Minibinder against Proteophosphoglycan: design walkthrough

The target is Proteophosphoglycan from Alphaproteobacteria, possibly one domain of the full protein. The binder is a 65-residue minibinder built from helices.

Target sequence: MAEDEAYDIRIGIDGTWYYHDSPIGRLPLVKLFASVLRRDEAGDYWLVTPAERGRIRVDDVPFMVVEAAFEGTGADQTVRFRTSLDEWVTAGPGHPIHVRTDARTGEPRPYILVRNNLEARINRPVFYELVERGESRRRPGGPGSGGTEFGLWSDGTFFPLGNLTD
Starting binder sequence: MILTIEELLEFLKLESGESAPEFIDLVEDILSFDFLSPESKNELIYILFKIFFGHPKDYDELFKR

Predicted complex (target, then binder):
Amino acid sequence: MAEDEAYDIRIGIDGTWYYHDSPIGRLPLVKLFASVLRRDEAGDYWLVTPAERGRIRVDDVPFMVVEAAFEGTGADQTVRFRTSLDEWVTAGPGHPIHVRTDARTGEPRPYILVRNNLEARINRPVFYELVERGESRRRPGGPGSGGTEFGLWSDGTFFPLGNLTD
Amino acid sequence: MILTIEELLEFLKLESGESAPEFIDLVEDILSFDFLSPESKNELIYILFKIFFGHPKDYDELFKR
Repeated sequence: MAEDEAYDIRIGIDGTWYYHDSPIGRLPLVKLFASVLRRDEAGDYWLVTPAERGRIRVDDVPFMVVEAAFEGTGADQTVRFRTSLDEWVTAGPGHPIHVRTDARTGEPRPYILVRNNLEARINRPVFYELVERGESRRRPGGPGSGGTEFGLWSDGTFFPLGNLTD
Repeated sequence: MILTIEELLEFLKLESGESAPEFIDLVEDILSFDFLSPESKNELIYILFKIFFGHPKDYDELFKR
């Protein structure tokens, strides 16, 4: 039996990396580990080198969006996000935004796909900025599918952010 | 091959100045992780070196690439 290694590494809910339950405070070291971070089809997270791989713990998702930059307006808008690793990703077809509903609280939990199966959680202040830049549109479809949806344009794609409630 | 800190310092005296202290500190951190095999430490140091210095084949020879 090939034994998979288990590393004492955890990525907290805010994107902080821990070794032996102490924060790794060196961004270049965190970026190095993130460069070999992989998520398999079962949803497990691994640090993978040619020599070996080790399973790590990830409390939610490995990255956090901490800033947004907006260009253009309406359907011509482009939204770029800066992650906790000081890297930028443009929201669009290759990096979709999706909002899950927290099963316990009912609150929105917004995410963006960064690469492969690795996602970033959009922090609350940035999500409020997205909502401020969002717009309502009529749902695509026939007369029976009426109503409106609220969302955000980026890179030619409309990303739903939630239902409107008045 | 496992690159010693002394070997890396000697190389860096020849090739780079201003980034070397930070890189060396990070290498020491990588070497301190108890969950990594020596081979994995070497692979991570190689990746870190490329991030810091981004240089061609001469650096690959240093890491036996």

The starting design meets the target in three stretches. On helix 2, binder L26, D29 and I30 sit over target R26, P28 and L32. The loop from binder F33 to S37 runs past target Y7, I9, Y19 and E52. Helix 3, from binder S40 to L48, covers target L32, V36, T49, P50 and E52. Every structure here, and every gain, loss or tie, is a computational estimate and not a measurement. "The template" means the best design so far.

1. Step 1 makes three replacements: F to L at position 33, F to L at position 35 and S to R at position 37. In the template, binder F33 packs against target Y19, L29 and F33, and F35 against Y7, I9 and Y19. S37 hydrogen-bonds to E52 through both side chain and backbone. Variant F33L/F35L/S37R on the binder: predicted affinity decreased relative to the template, which stays. The model gives no dependable pose, so there are no new contacts to read. Losing two aromatic rings beside target aromatics may contribute, but the three replacements can't be separated.

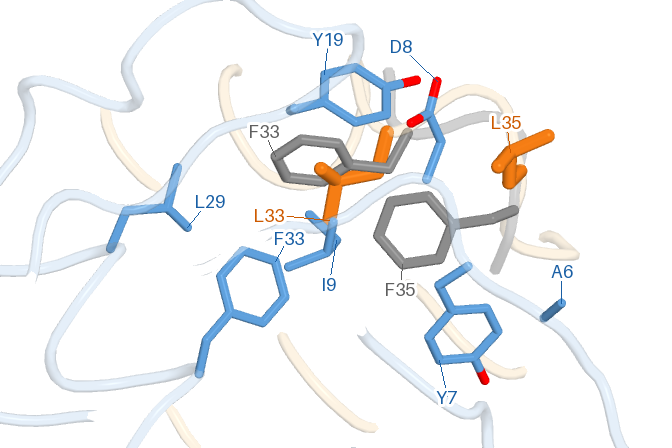
Binder F33L and F35L, old side chains gray and new ones orange, near target Y7, I9, Y19, L29 and F33 in blue. These views use one predicted model apiece and draw its polar contacts as dashes; the text goes by what most predictions agree on, which may be fewer bonds.

2. Step 2 is a single replacement, L to I at position 36. Binder L36 packs against target Y7. Effect on predicted affinity, L36I: detrimental. The template stays. The variant's placement is too uncertain to interpret. Both side chains are nonpolar and equal in size, so the difference presumably lies in shape, though the contacts don't show how.

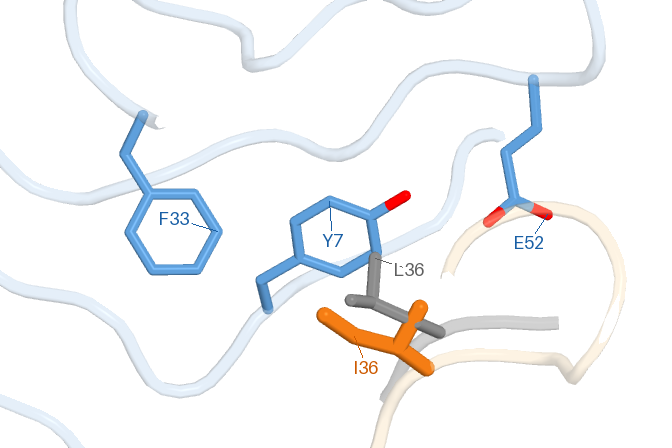
Binder L36I beside target Y7, F33 and E52.

3. Step 3 combines D to I at position 29, N to Q at position 42 and E to F at position 43. Binder D29 forms a salt bridge with target R26, N42 has no steady contact, and E43 packs against P50. The D29I/N42Q/E43F variant, set against the template, is predicted to be a stronger binder of the target, and all three replacements carry forward. I29 only brushes target R26 and L29, while binder D25 picks up the salt bridge to R26. Q42 still touches nothing steadily. F43 covers T49 as well as P50, and L44 lets go of T49. A large nonpolar ring against proline is a plausible source of the gain, but the step doesn't isolate it.

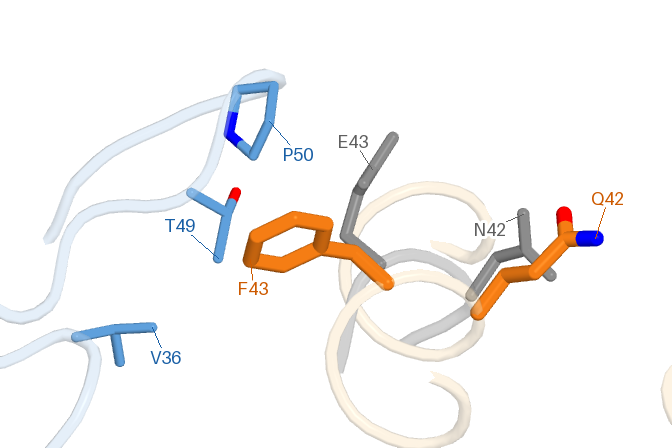
Binder E43F and N42Q near target V36, T49 and P50.

4. Step 4 changes E to Q at position 7, F to H at position 11 and F to Y at position 33. The first two residues have no steady target contact; binder F33 packs against target Y19, L29 and F33. Log: E7Q/F11H/F33Y vs the template -> predicted worse. The template stays. The whole binder settles in a different pose, where Y33 packs against target I24 and R26 and its side chain hydrogen-bonds to the backbone of R26. With the pose moved and three residues changed, this says little about tyrosine at position 33 itself.

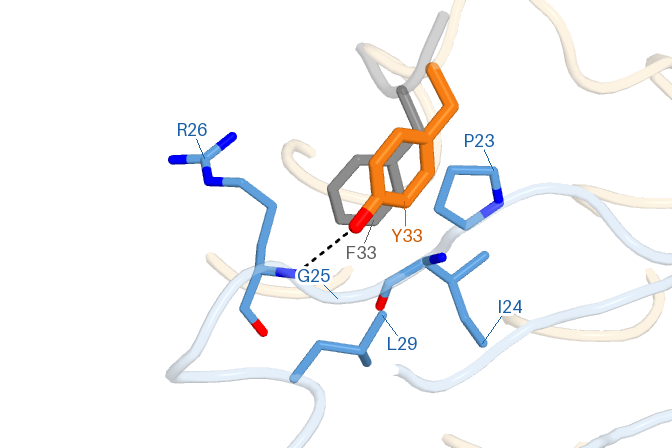
Binder F33Y in the new pose, near target P23, I24, R26 and L29.

5. Step 5 takes L to Q at position 36, E to D at position 39 and I to L at position 51. In the template, L36 only grazes target Y7 and E52, E39 grazes A51, and I51 packs against L32. The way I see it, L36Q/E39D/I51L is a loss for binding, as far as the prediction goes, and the template stays. Q36 packs against target E5 and makes a backbone hydrogen bond to E52. D39 still grazes A51, but L51 has no steady contact. Nearby, binder F35 leaves I9 and Y19 for E52, F33 reaches I9, and the backbone of S32 bonds to Y19. The lost nonpolar contacts at 35 and 51 probably outweigh the new polar ones.

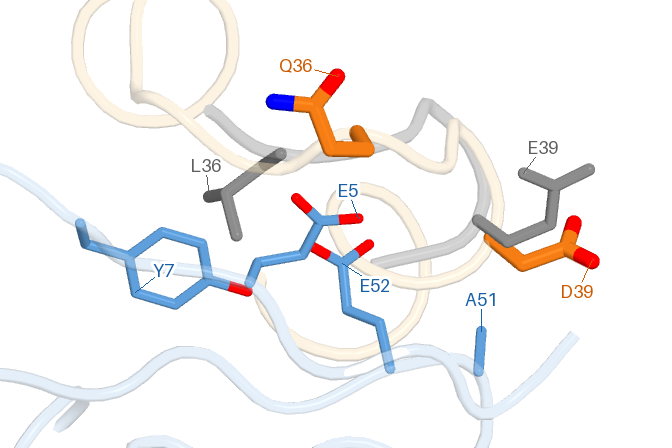
Binder L36Q and E39D near target E5, Y7, A51 and E52.

6. Step 6 changes D to L at position 25, F to Y at position 35 and L to S at position 48. Binder D25 holds the salt bridge to target R26, F35 packs against Y7, I9 and Y19, and L48 against P28 and L32. Variant D25L/F35Y/L48S on the binder: predicted affinity about matched to the template, which stays. The pose differs again. L25 has no steady contact, Y35 packs against target S22 and P23 with a side-chain hydrogen bond to the backbone of P23, and S48 just brushes L29, L32 and F33. The contacts don't explain why these losses come out level.

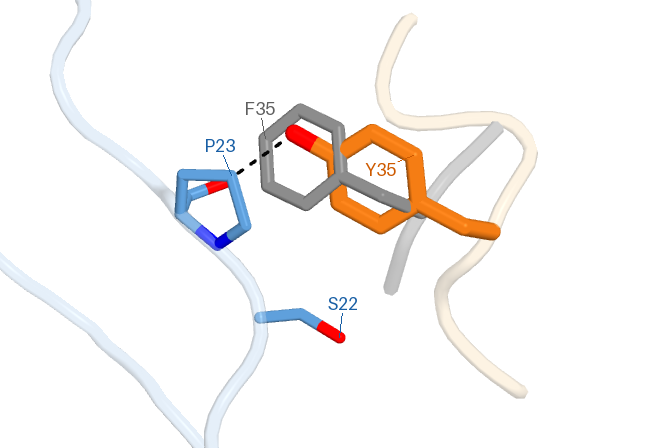
Binder F35Y in the new pose, near target S22 and P23.

7. Step 7 brings L to E at position 26, F to L at position 43 and I to V at position 47. Binder L26 packs against target R26 and P28, F43 against T49 and P50, and I47 against L32. Effect on predicted affinity, L26E/F43L/I47V: detrimental. The template stays. E26 keeps its neighbors, adds L29 and forms a salt bridge with R26, but D25 loses its own bridge to that arginine. I29 now packs against R26, L43 keeps only P50, V47 keeps L32, and S40 loses T49. The charge pairing seems to be moved rather than added, which may be why it brings no net benefit.

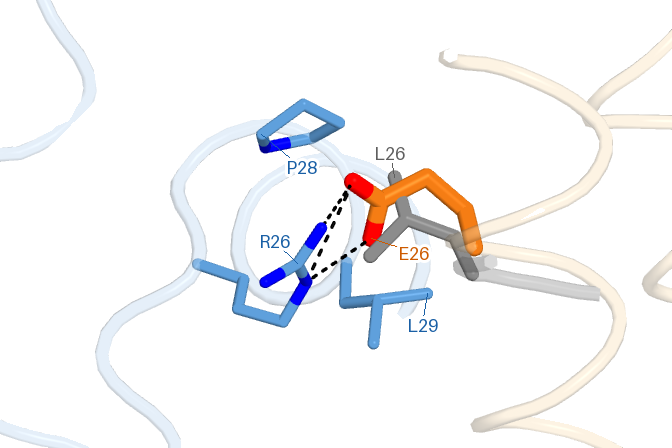
Binder L26E near target R26, P28 and L29.

8. Step 8 is D to F at position 34 alone. Binder D34 hydrogen-bonds to target Y19 through both its backbone and its side chain. The D34F variant, set against the template, is predicted to be a much weaker binder of the target, and the template stays. F34 merely skims Y19, and both hydrogen bonds are gone. Phenylalanine has no polar side-chain group to replace the one from aspartate, which likely accounts for part of the drop.

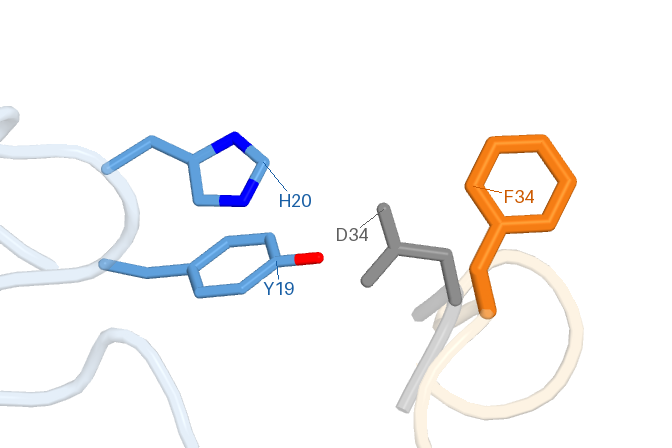
Binder D34F near target Y19 and H20.

9. Step 9 is I to M at position 51 alone. Binder I51 packs against target L32. Log: I51M vs the template -> predicted better. M51 carries forward. It keeps L32 and also reaches P28. Methionine's longer nonpolar side chain probably allows the wider coverage.

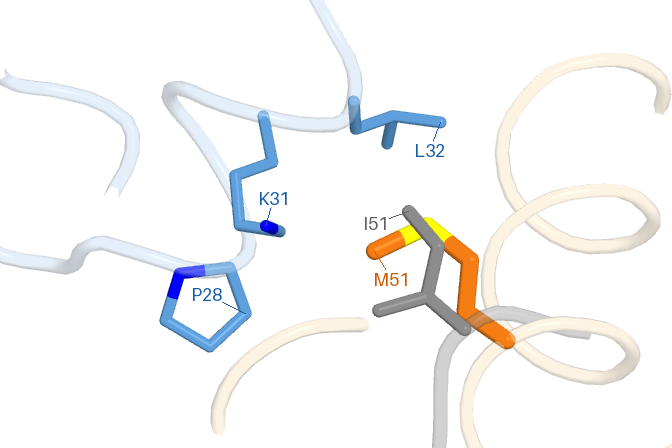
Binder I51M near target P28, K31 and L32.

10. Step 10 is Y to A at position 59, on helix 4, where the tyrosine has no steady target contact. The way I see it, Y59A is a non-event for binding, with predicted affinity about level. The template stays. A59 has no steady contact either, so a small effect is unsurprising.

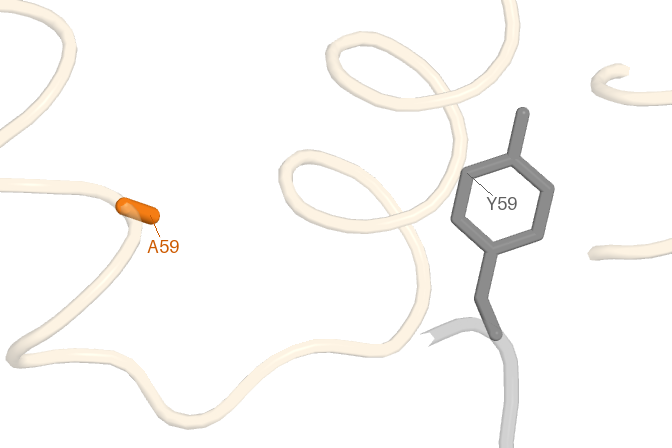
Binder Y59A, with no target residue close enough to be drawn.

11. Step 11 combines L to K at position 26, E to D at position 39 and L to I at position 44. Binder L26 packs against target R26 and P28, E39 skims A51, and L44 packs against L32 and V36. Variant L26K/E39D/L44I on the binder: predicted affinity greatly decreased relative to the template, which stays. No pose emerges that can be trusted. Lysine would bring a positive charge towards target R26, a likely repulsion, but its share of the loss is unknown.

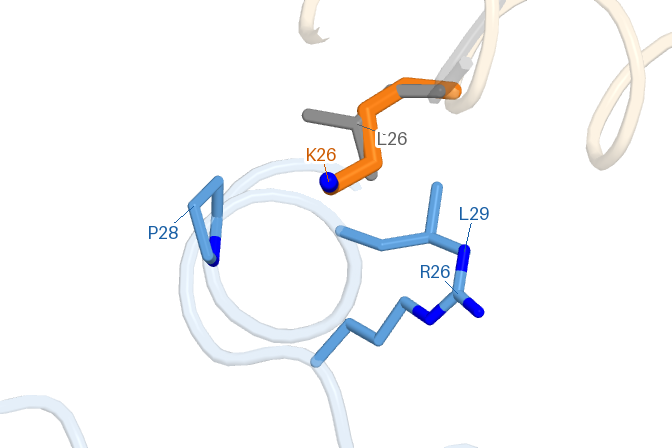
Binder L26K near target R26, P28 and L29.

12. Step 12 changes D to H at position 25, F to Y at position 35 and L to V at position 44. Here D25 barely meets target R26, F35 packs against Y7, I9, Y19 and F33, and L44 against L32 and V36. Effect on predicted affinity, D25H/F35Y/L44V: strongly detrimental. The template stays. Again the modelled position is unreliable. Valine's smaller side chain might cover L32 and V36 less well, but nothing here isolates it from the other two.

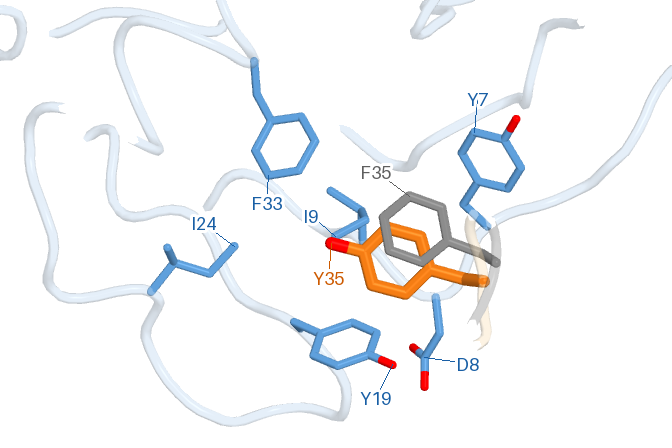
Binder F35Y near target Y7, I9, Y19 and F33.

13. Step 13 puts in three rings: S to Y at position 37, S to W at position 40 and L to Y at position 44. Both serines hydrogen-bond to target E52; S40 also bonds to T49 and packs against both residues, and L44 packs against L32 and V36. The S37Y/S40W/L44Y variant, set against the template, is predicted to be a much weaker binder of the target. The template stays. The model finds no convincing placement. Such bulk in place of two small serines may simply not fit.

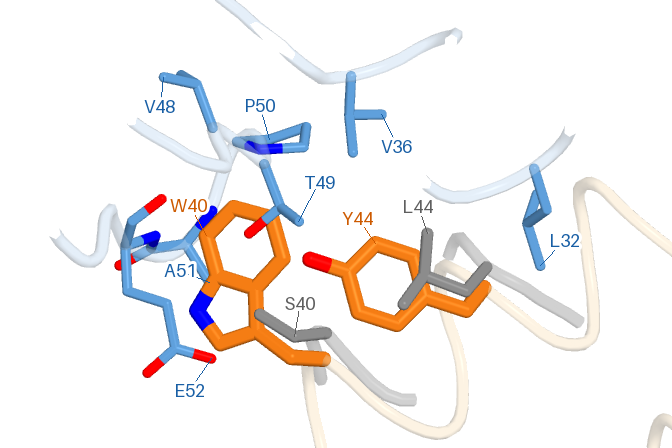
Binder S40W and L44Y near target L32, V36, T49, P50 and E52.

14. Step 14 takes S to L at position 16, F to Y at position 33 and I to E at position 47. S16 has no steady contact, binder F33 packs against target Y19 and F33, and I47 against L32. Log: S16L/F33Y/I47E vs the template -> predicted better. All three carry forward. L16 still touches nothing steadily, Y33 packs against target Y19, L29 and F33, and E47 only brushes L32. D34 loses a hydrogen bond to H20. Tyrosine keeps the aromatic ring, which fits its retained packing, but the contacts don't show which replacement brings the gain.

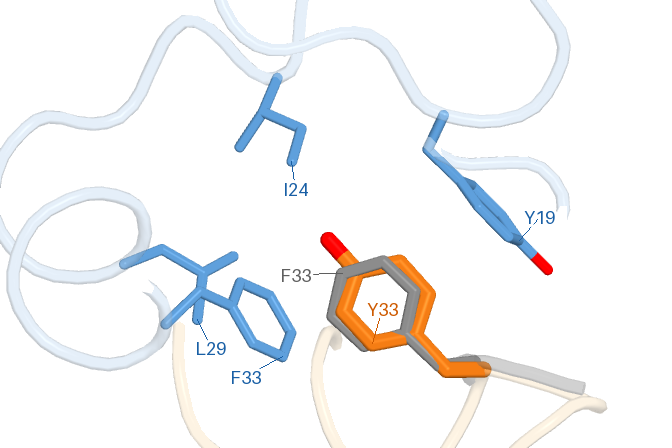
Binder F33Y near target Y19, I24, L29 and F33.

15. Step 15 is E to D at position 39 alone, where the glutamate barely meets target A51. The way I see it, E39D is a non-event for binding, with predicted affinity about unchanged. The template stays. D39 makes the same faint contact and keeps the same charge, which fits the tie.

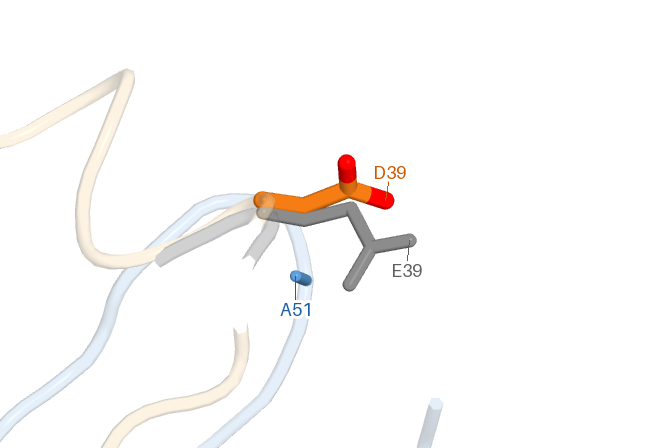
Binder E39D near target A51.

16. Step 16 changes L to I at position 36, L to F at position 44 and L to Y at position 48. Binder L36 lightly touches target E52, L44 packs against L32 and V36, and L48 against L32. Variant L36I/L44F/L48Y on the binder: predicted affinity decreased relative to the template, which stays. I36 packs against target F33, F44 covers L32, F33, V36 and T49, Y48 keeps L32, and F43 gains V36. Meanwhile I29 loses L29, F35 loses F33 and M51 loses P28. The larger rings may gain contacts at their neighbors' expense.

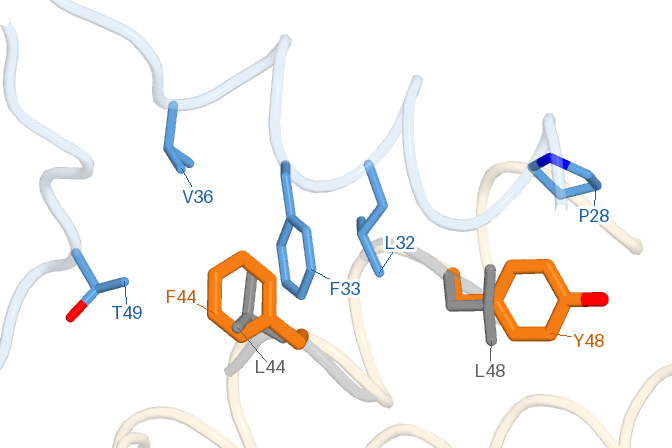
Binder L44F and L48Y near target P28, L32, F33, V36 and T49.

17. Step 17 is S to G at position 32 alone, where the serine just grazes target Y19. Effect on predicted affinity, S32G: essentially none expected. The template stays. G32 grazes Y19 in the same way, so the side chain appears to matter little.

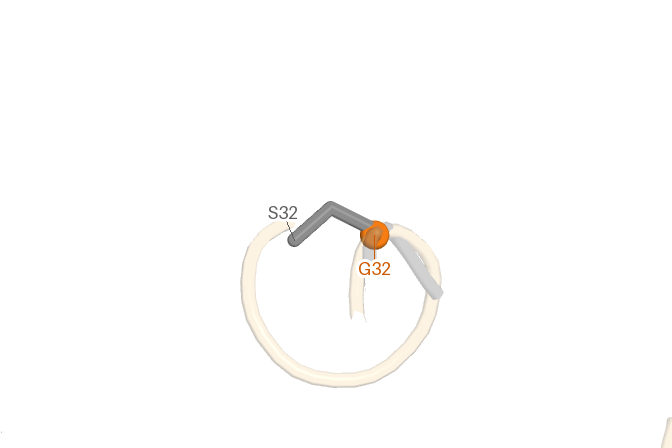
Binder S32G, with no target residue close enough to be drawn.

18. Step 18 changes Y to R at position 33, F to L at position 35 and E to I at position 47. Binder Y33 packs against target Y19, L29 and F33, F35 against Y7, I9, Y19 and F33, and E47 brushes L32. The Y33R/F35L/E47I variant, set against the template, is predicted to be a much weaker binder of the target. The template stays. The variant has no well-defined pose. Removing both aromatic side chains from this patch is a likely factor, though the three changes remain entangled.

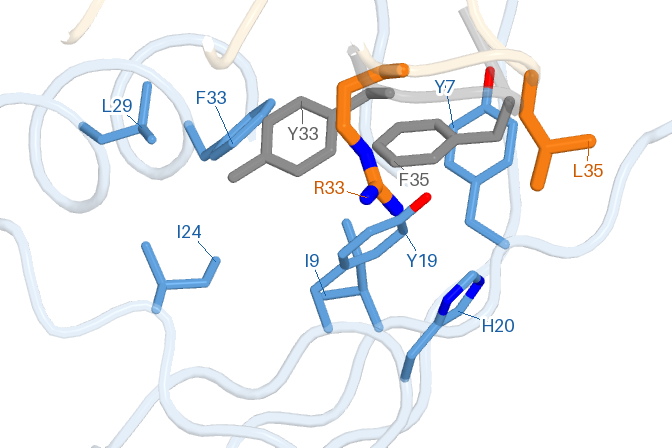
Binder Y33R and F35L near target Y7, I9, Y19, L29 and F33.

The best design overall is the one from step 14, predicted to bind far better than the start. It carries S16L, D29I, F33Y, N42Q, E43F, I47E and I51M.

Final binder sequence: MILTIEELLEFLKLELGESAPEFIDLVEIILSYDFLSPESKQFLIYELFKMFFGHPKDYDELFKR

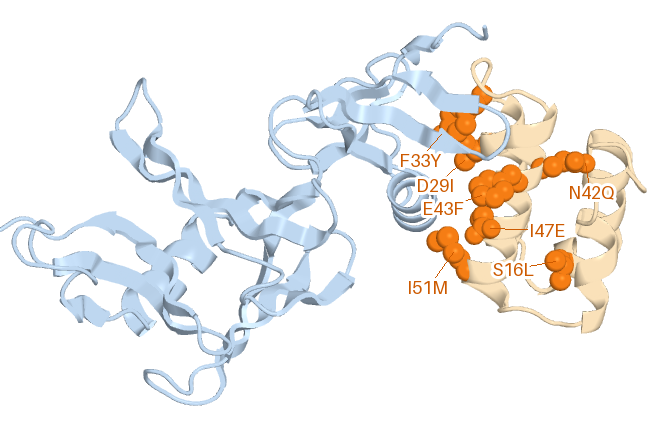
The whole final complex, target pale blue and binder pale orange, with side chains that differ from the start as orange spheres.

What this target wants from a binder, as far as the predictions favor anything, starts with the loop. Position 34 should keep its aspartate for target Y19; the single change to phenylalanine is costly. Position 36 favors leucine, since isoleucine alone lowers the prediction. Aromatic residues suit 33 and 35 against target Y7, I9, Y19, L29 and F33. Leucine at both, or arginine at 33 with leucine at 35, appears only in losing combinations. Tyrosine is workable at 33 but unsettled at 35.

On the helices, a long nonpolar side chain at 51 is favored, with methionine the clearest gain because it was tried alone. Phenylalanine at 43 suits target T49 and P50, and leucine at 26 and 44 is the safest choice, though the evidence at these three positions comes only from combined changes. Small serines at 37 and 40 pair well with target E52, and bulky rings there are best avoided. An acidic residue near target R26 looks useful, but position 25 is not settled. Positions 32, 39 and 59 tolerate the single changes tried, so they are poor places to look for large gains.